A minibinder for the fungal acetyltransferase NatC

The binder covers a tyrosine-rich surface of the fungal N-terminal methionine N(alpha)-acetyltransferase NatC. A helix bearing several aromatic side chains forms the main part of this site. The loop leading into it adds polar and acidic groups, and a few strand residues and a second loop, which presents tyrosines and a leucine, complete the surface.

Target sequence: MTDTDAKVVIDENAIVKKDDQTNISYIRYQCEAQLKSLIKLIENDLSEPYSIYTYRYFIHQWPNLCFLAMDGDECVGVIICKLDSHKDRLRGYIAMLAVAKDYRKRRIGSTLVKLAIDEMKANDADEIVLETELTNVGALSLYHRLGFIRDKRLFRYYLNGVDAFRLKLFPKTMTESHRAS

The starting design is a helical minibinder of 68 residues: NKKKEKIEELFEQLYEILEKVKKNSSNSEEATKLYFQAVKKQKSSDEGNLESLIEYLEKVLKEFKKYL

A model of the two together, with the target as the first chain:
Amino acid sequence: MTDTDAKVVIDENAIVKKDDQTNISYIRYQCEAQLKSLIKLIENDLSEPYSIYTYRYFIHQWPNLCFLAMDGDECVGVIICKLDSHKDRLRGYIAMLAVAKDYRKRRIGSTLVKLAIDEMKANDADEIVLETELTNVGALSLYHRLGFIRDKRLFRYYLNGVDAFRLKLFPKTMTESHRAS
Amino acid sequence: NKKKEKIEELFEQLYEILEKVKKNSSNSEEATKLYFQAVKKQKSSDEGNLESLIEYLEKVLKEFKKYL
Repeated sequence: MTDTDAKVVIDENAIVKKDDQTNISYIRYQCEAQLKSLIKLIENDLSEPYSIYTYRYFIHQWPNLCFLAMDGDECVGVIICKLDSHKDRLRGYIAMLAVAKDYRKRRIGSTLVKLAIDEMKANDADEIVLETELTNVGALSLYHRLGFIRDKRLFRYYLNGVDAFRLKLFPKTMTESHRAS
Repeated sequence: NKKKEKIEELFEQLYEILEKVKKNSSNSEEATKLYFQAVKKQKSSDEGNLESLIEYLEKVLKEFKKYL
């Protein structure tokens, strides 16, 4: 029992949420072996494949802000973030959110974002930002439901000439509102 | 392809220098900002614009070597 409890604690440290209806487990990034799985997910989904050193930049500096959605041993979703100074504020940044095509409409994307928001909020983020294509209705709807507002339109942000929206969330506003009572 | 391999090589060099600068130099904040700008440039690139990305990364690498 004690040995089994210690192994469950190790597994519990990796698993931050389990969705019993979908059998999806949400884990925090643990090791380099998981990096191969998340890259494969991104490449298969026709996402922008980055240099491995781009992923390592985020993950090695902010491993606690990288969450994976797992179906058994298969990575079916990933979020990669950073939390760093921006001027006189602490700014969270969502660098990547990817969900395997066959796993969409199971709220995996919103669950990953909420986990990242909760972690950045717990680390005193003043704001959380991201960029997305203005035509990406699904992403815009997802982030709007989570409290993100449109901060600005970025003209020709992408080299193919497509504009982006910068979306912003203020995580401390809800906490301060609750405590004002 | 050759352009993607070149980009990977450039990011490898940038990353290795960044880690040294973060540990040993007062230029850590500037280097970190430039590295993040390189990452964002990659995020905004597509396969039709990889030459522009390579040129950008080569300029950043030149600046990074000055920090050593």

All structures and outcomes here are computed rather than measured, so every effect on binding is a prediction. Each variant is made from the best design so far, called the current lead, and is judged against it.

The first variant combines Q42T, in the binder's second helix, with S45M, in the loop that follows. Q42 rests against target Y50 and hydrogen-bonds to target T54, while S45 only grazes target L159. The pair is predicted to weaken binding and is dropped. M45 reaches target P49 and L159, but T42 loses the hydrogen bond and nearly all contact with target Y50. Binder E8 also loses its hydrogen bonds to target S51 and I52. Threonine is probably too short to stand in for glutamine, although the two swaps cannot be judged separately.

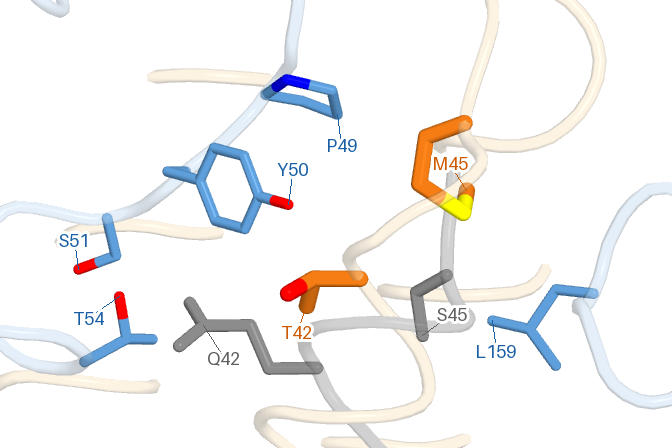
Q42T and S45M near target P49, Y50, S51, T54 and L159, with old side chains in gray, new ones in orange and target residues in blue. Only one of the repeated predictions is pictured each time, with dashes for its possible hydrogen bonds; some don't hold up in repeat predictions, and the text doesn't count them.

K22R changes a lysine in the first helix that hydrogen-bonds to target Q61. Expected affinity is essentially unchanged, and the lysine stays. Arginine keeps the hydrogen bond and lies more closely against Q61, while contacts elsewhere are both gained and lost. Either long, positively charged side chain seems able to serve this glutamine.

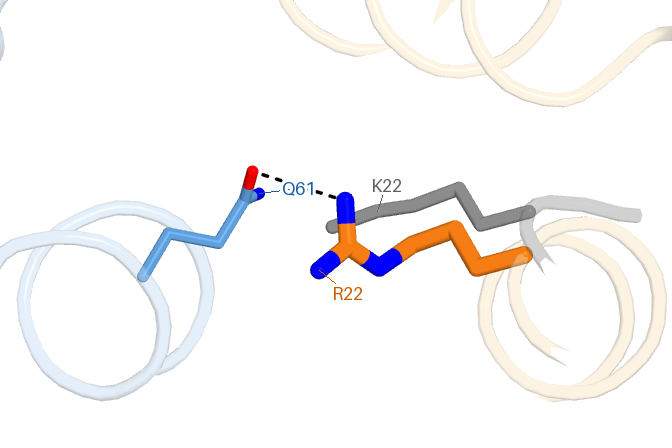
K22R beside target Q61.

The next variant makes two swaps in the binder's loop, S45Y and N49L. S45 lies at the edge of contact with target L159, and N49 rests against that leucine. Together the swaps are expected to reduce affinity, so neither is kept. Y45 only brushes target Y157 and Y158, L49 finds no lasting partner, and binder K43 loses its hydrogen bond to the backbone of target A95. The added nonpolar surface apparently finds little to bury itself against.

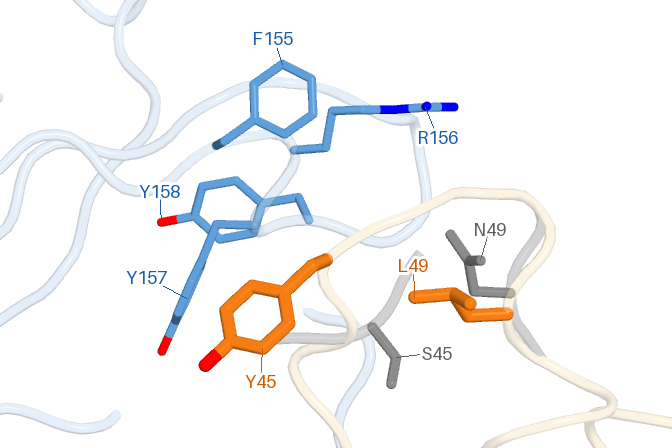
S45Y and N49L near target F155, R156, Y157 and Y158, with the old binder superimposed on the new pose.

Y35F removes a hydroxyl group from the second helix. The tyrosine uses that group to hydrogen-bond to the backbone of target Y53, and its ring lies against target Y57. This swap is predicted to strengthen binding greatly, and the variant becomes the current lead. F35 retains the ring contact, and new interactions appear elsewhere: binder F11 meets target Y53, binder E29 hydrogen-bonds to target S85, and the backbone of binder T32 hydrogen-bonds to target Y57. The hydrogen bonds from binder E8 to target I52 and from binder K22 to target Q61 disappear. A hydroxyl at an interface must shed water and meet strict geometry, so removing it may let the helices settle into a better overall fit.

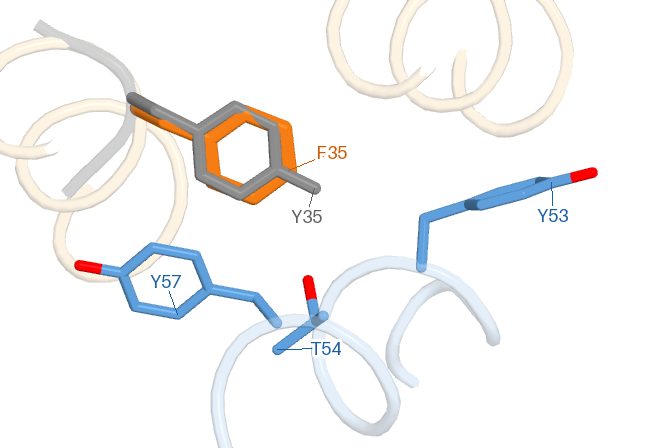
Y35F among target Y53, T54 and Y57.

In the third helix, L50R replaces a leucine that makes only glancing contact with target E48. The swap is expected to enhance affinity and joins Y35F in the current lead. R50 forms a salt bridge with E48, and binder K4 comes to rest against target P49. Complementary charge is the likely reason, since leucine has little to offer a carboxylate.

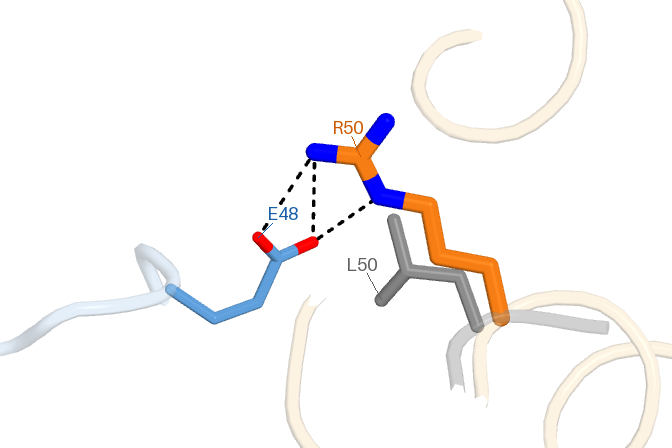
L50R beside target E48.

F35W enlarges the binder ring that lies against target Y57. Binding is predicted to weaken, and phenylalanine is retained. Tryptophan touches both Y53 and Y57 of the target, but binder Y15, E29 and T32 lose their hydrogen bonds to target H60, S85 and Y57, respectively. Taken with the tyrosine result, this suggests a space that suits a plain phenyl ring better than either larger, more polar alternative.

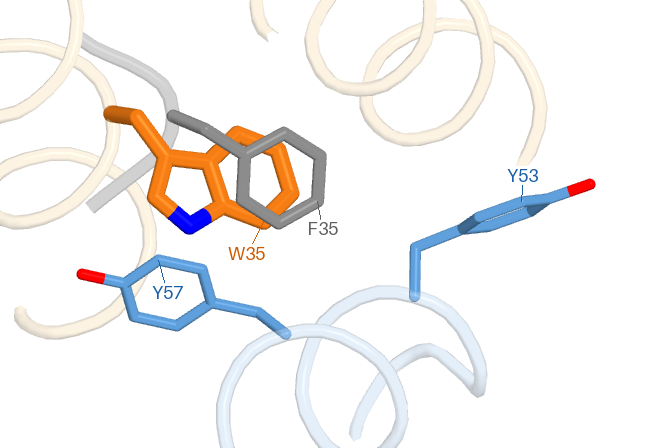
F35W with target Y53 and Y57.

E8A trims a first-helix glutamate that hydrogen-bonds to target S51 and lies along both that serine and target Y53. The swap is expected to reduce affinity sharply and is discarded. Alanine makes no persistent contact with the target. On the second helix, binder E29 and K33 lose their hydrogen bonds to target S85, and binder T32 loses its bond to target Y57. E8 thus appears to help position the binder as a whole.

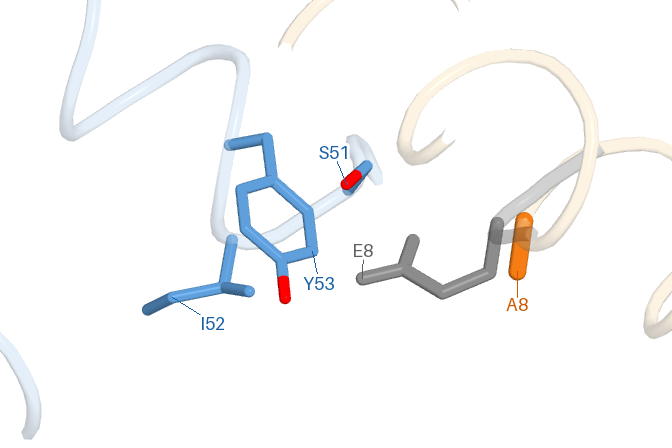
E8A near target S51, I52 and Y53.

Another variant pairs E8M with T32S. Binder E8 engages target S51 and Y53 as before, while binder T32 sits against target Y57 and hydrogen-bonds to it through the backbone. The combination is predicted to weaken binding, leaving the current lead in place. M8 touches target Y50 and S51 without a hydrogen bond, and S32 only skims target Y57 and Q61. Target Y53 also loses its contact with binder F11 and its hydrogen bond with binder E12. Methionine plausibly supplies the reach of glutamate without its polar grip, but the loss of threonine's methyl group may also contribute.

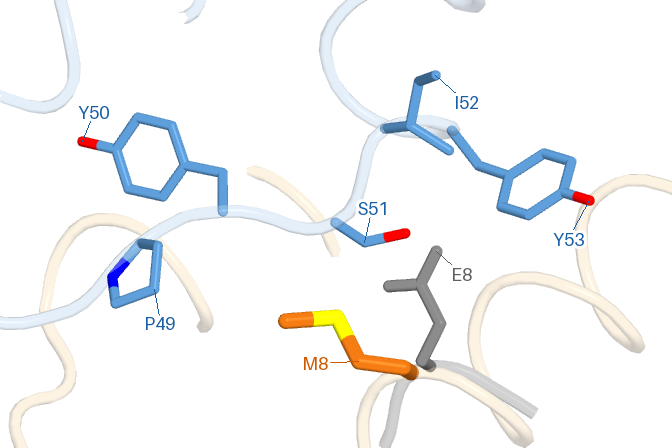
E8M near target P49, Y50, S51, I52 and Y53.

N49L now appears alone, replacing the loop asparagine that rests against target L159. It is expected to reduce affinity and is not carried forward. The new leucine touches target L159 and N160, and binder K22 and K41 gain contacts too. However, binder K4 leaves target P49, and the backbone bond from binder T32 to target Y57 is lost. These mixed changes do not clearly explain the result.

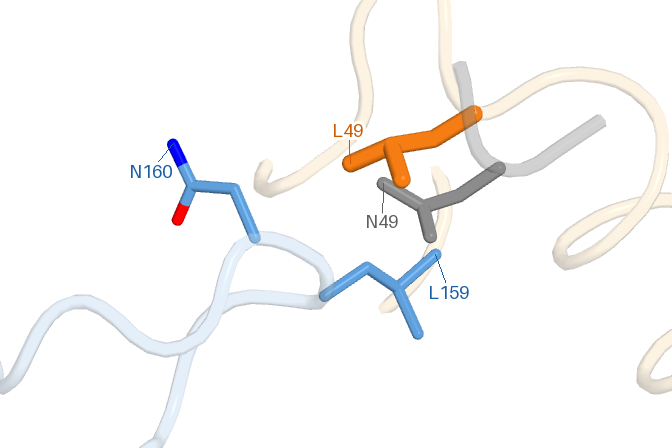
N49L beside target L159 and N160.

S45A and D46G shrink two neighboring residues in the same loop. S45 is marginally in touch with target E48 and L159, and D46 with target S47, E48 and N160. Predicted binding stays about the same, so the current lead stands. A45 still grazes L159, and G46 still grazes E48. Neither original side chain seems to contribute much, unless the two effects cancel.

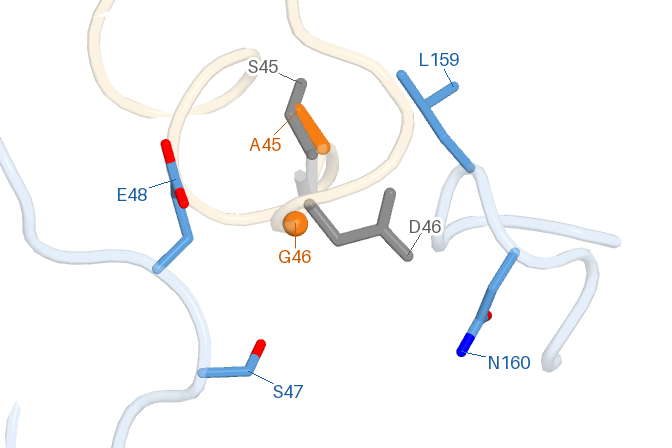
S45A and D46G near target S47, E48, L159 and N160.

R50Y exchanges the binder arginine that forms the salt bridge with target E48. This is predicted to weaken binding, and arginine remains. The tyrosine hydrogen-bonds to E48, while binder K4 loses contact with target P49. Because arginine is favored over both leucine and tyrosine, positive charge probably matters more here than bulk or a neutral hydrogen bond.

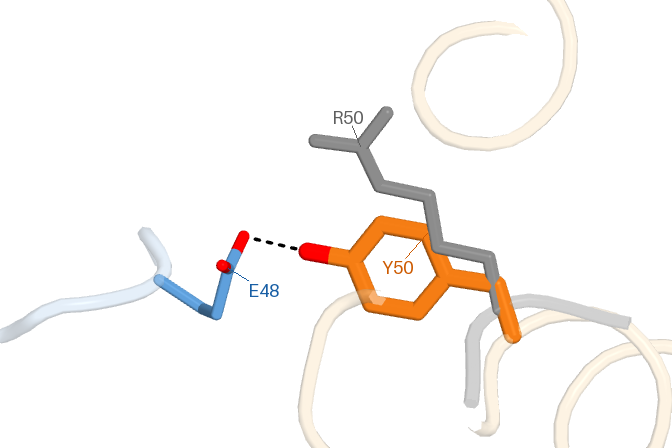
R50Y beside target E48.

Back on the first helix, F11W alters a ring that sits against target S51 and Y53. The larger ring is expected to reduce affinity and is set aside. W11 keeps both contacts and adds target T54, yet binder E29, T32 and K33 all lose their hydrogen bonds to the target. As at binder position 35, tryptophan may gain local contact at the price of shifting the second helix.

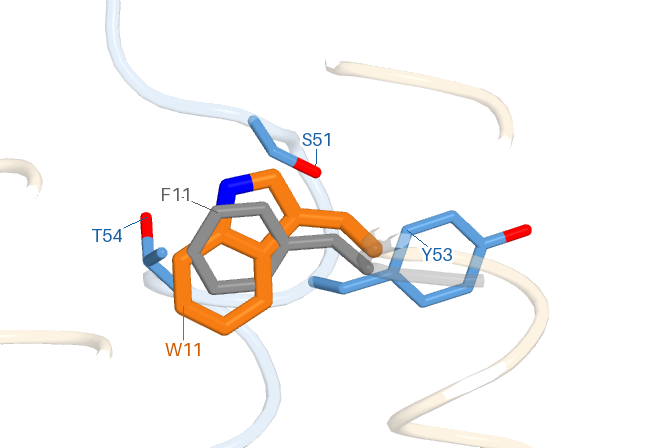
F11W among target S51, Y53 and T54.

E12D removes one methylene from a first-helix glutamate that both lies against target Y53 and hydrogen-bonds to it. The swap is predicted to weaken binding severely, so glutamate is kept. Aspartate preserves both interactions, and the local contacts therefore do not explain the size of the effect. The hydrogen bonds from binder E29, T32 and K33 vanish again, which suggests that the binder has to move for the shorter side chain to reach Y53.

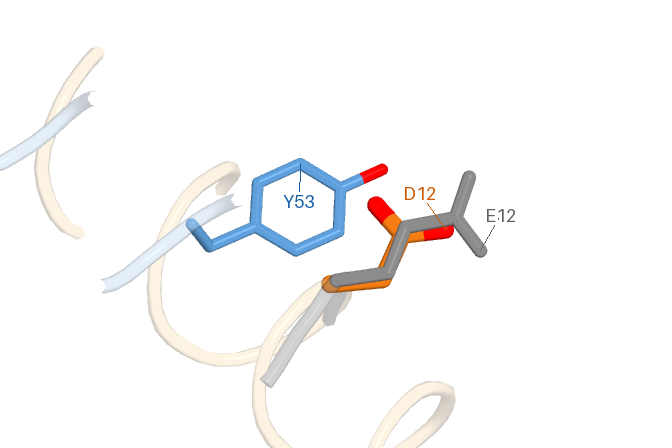
E12D beside target Y53.

K41F and S44R lie toward the end of the second helix. K41 scarcely reaches target L159, whereas S44 sits against target Y157 and Y158 and shares a backbone-to-backbone hydrogen bond with L159. The pair is expected to enhance affinity, and both swaps enter the current lead. F41 settles against L159, while R44 keeps the serine's interactions and adds a hydrogen bond to the backbone of Y157. A nonpolar ring suits the leucine, and arginine is a good donor for a backbone carbonyl, so either swap or both could account for the gain.

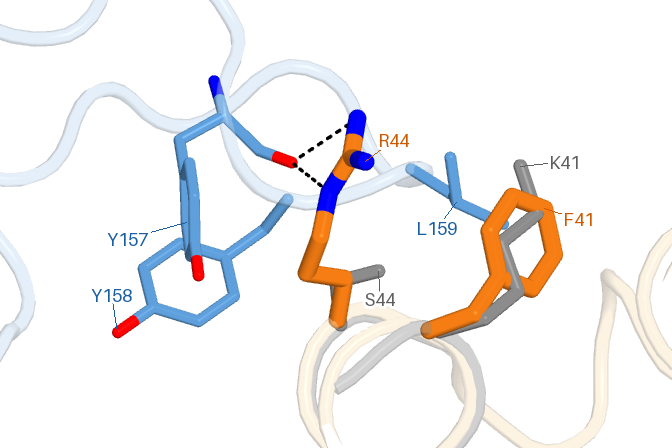
K41F and S44R with target Y157, Y158 and L159.

E47P and N49H change the binder's loop, where E47 sits near the like charge of target E48 and N49 rests against target L159. The variant is predicted to leave binding much as it is, and it is not adopted. P47 removes the charge opposition and touches target S47, while H49 keeps the contact with L159 and hydrogen-bonds to its backbone. The contacts do not reveal why these apparent gains bring no net benefit.

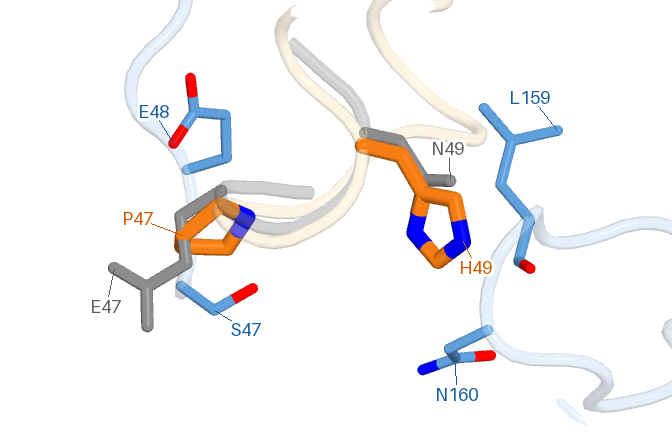
E47P and N49H near target S47, E48, L159 and N160.

The best design overall carries Y35F, K41F, S44R and L50R. Its interface is modeled with confidence, and it is predicted to bind far more strongly than the starting design.

Final sequence: NKKKEKIEELFEQLYEILEKVKKNSSNSEEATKLFFQAVKFQKRSDEGNRESLIEYLEKVLKEFKKYL

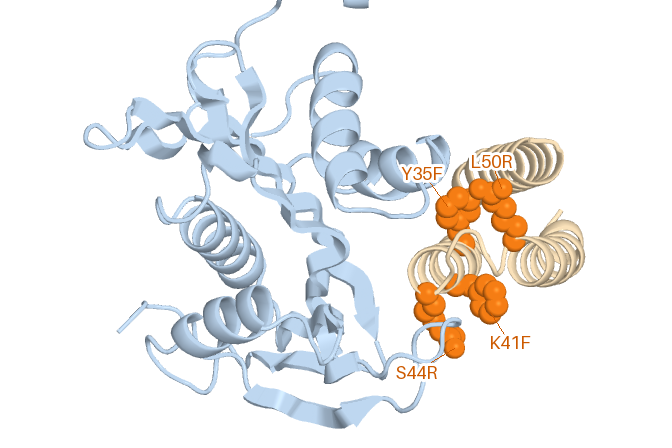
The whole final complex, with the target in pale blue, the binder in pale orange and the side chains that differ from the start as orange spheres.

The predictions favor a binder that meets the target's aromatic helix with closely sized side chains. On the binder's first helix, this means glutamates at positions 8 and 12 to hydrogen-bond to target S51 and Y53, with phenylalanine at 11. On the second helix, it means phenylalanine at 35 against target Y57. Binder Y15, L18, F36 and V39 extend the packing, while binder K40 pairs with target E131 and binder K43 bonds to the backbone of target A95, although no variant tests these positions. Binder T32 and Q42 also seem worth keeping, on the evidence of paired swaps only.

At the target's loops, the predictions favor arginine at binder position 50 opposite target E48, and the combination of binder F41 and R44 along target Y157 to L159. They disfavor tryptophan at binder positions 11 and 35, tyrosine at 35, shortened side chains at 8 and 12, leucine at 49, and the neutral residues tried at 50. Several of the disfavored swaps keep or add local contacts while costing the binder its hydrogen bonds to target S85 and Y57, so a new contact is best sought where it leaves the rest of the modeled interface in place.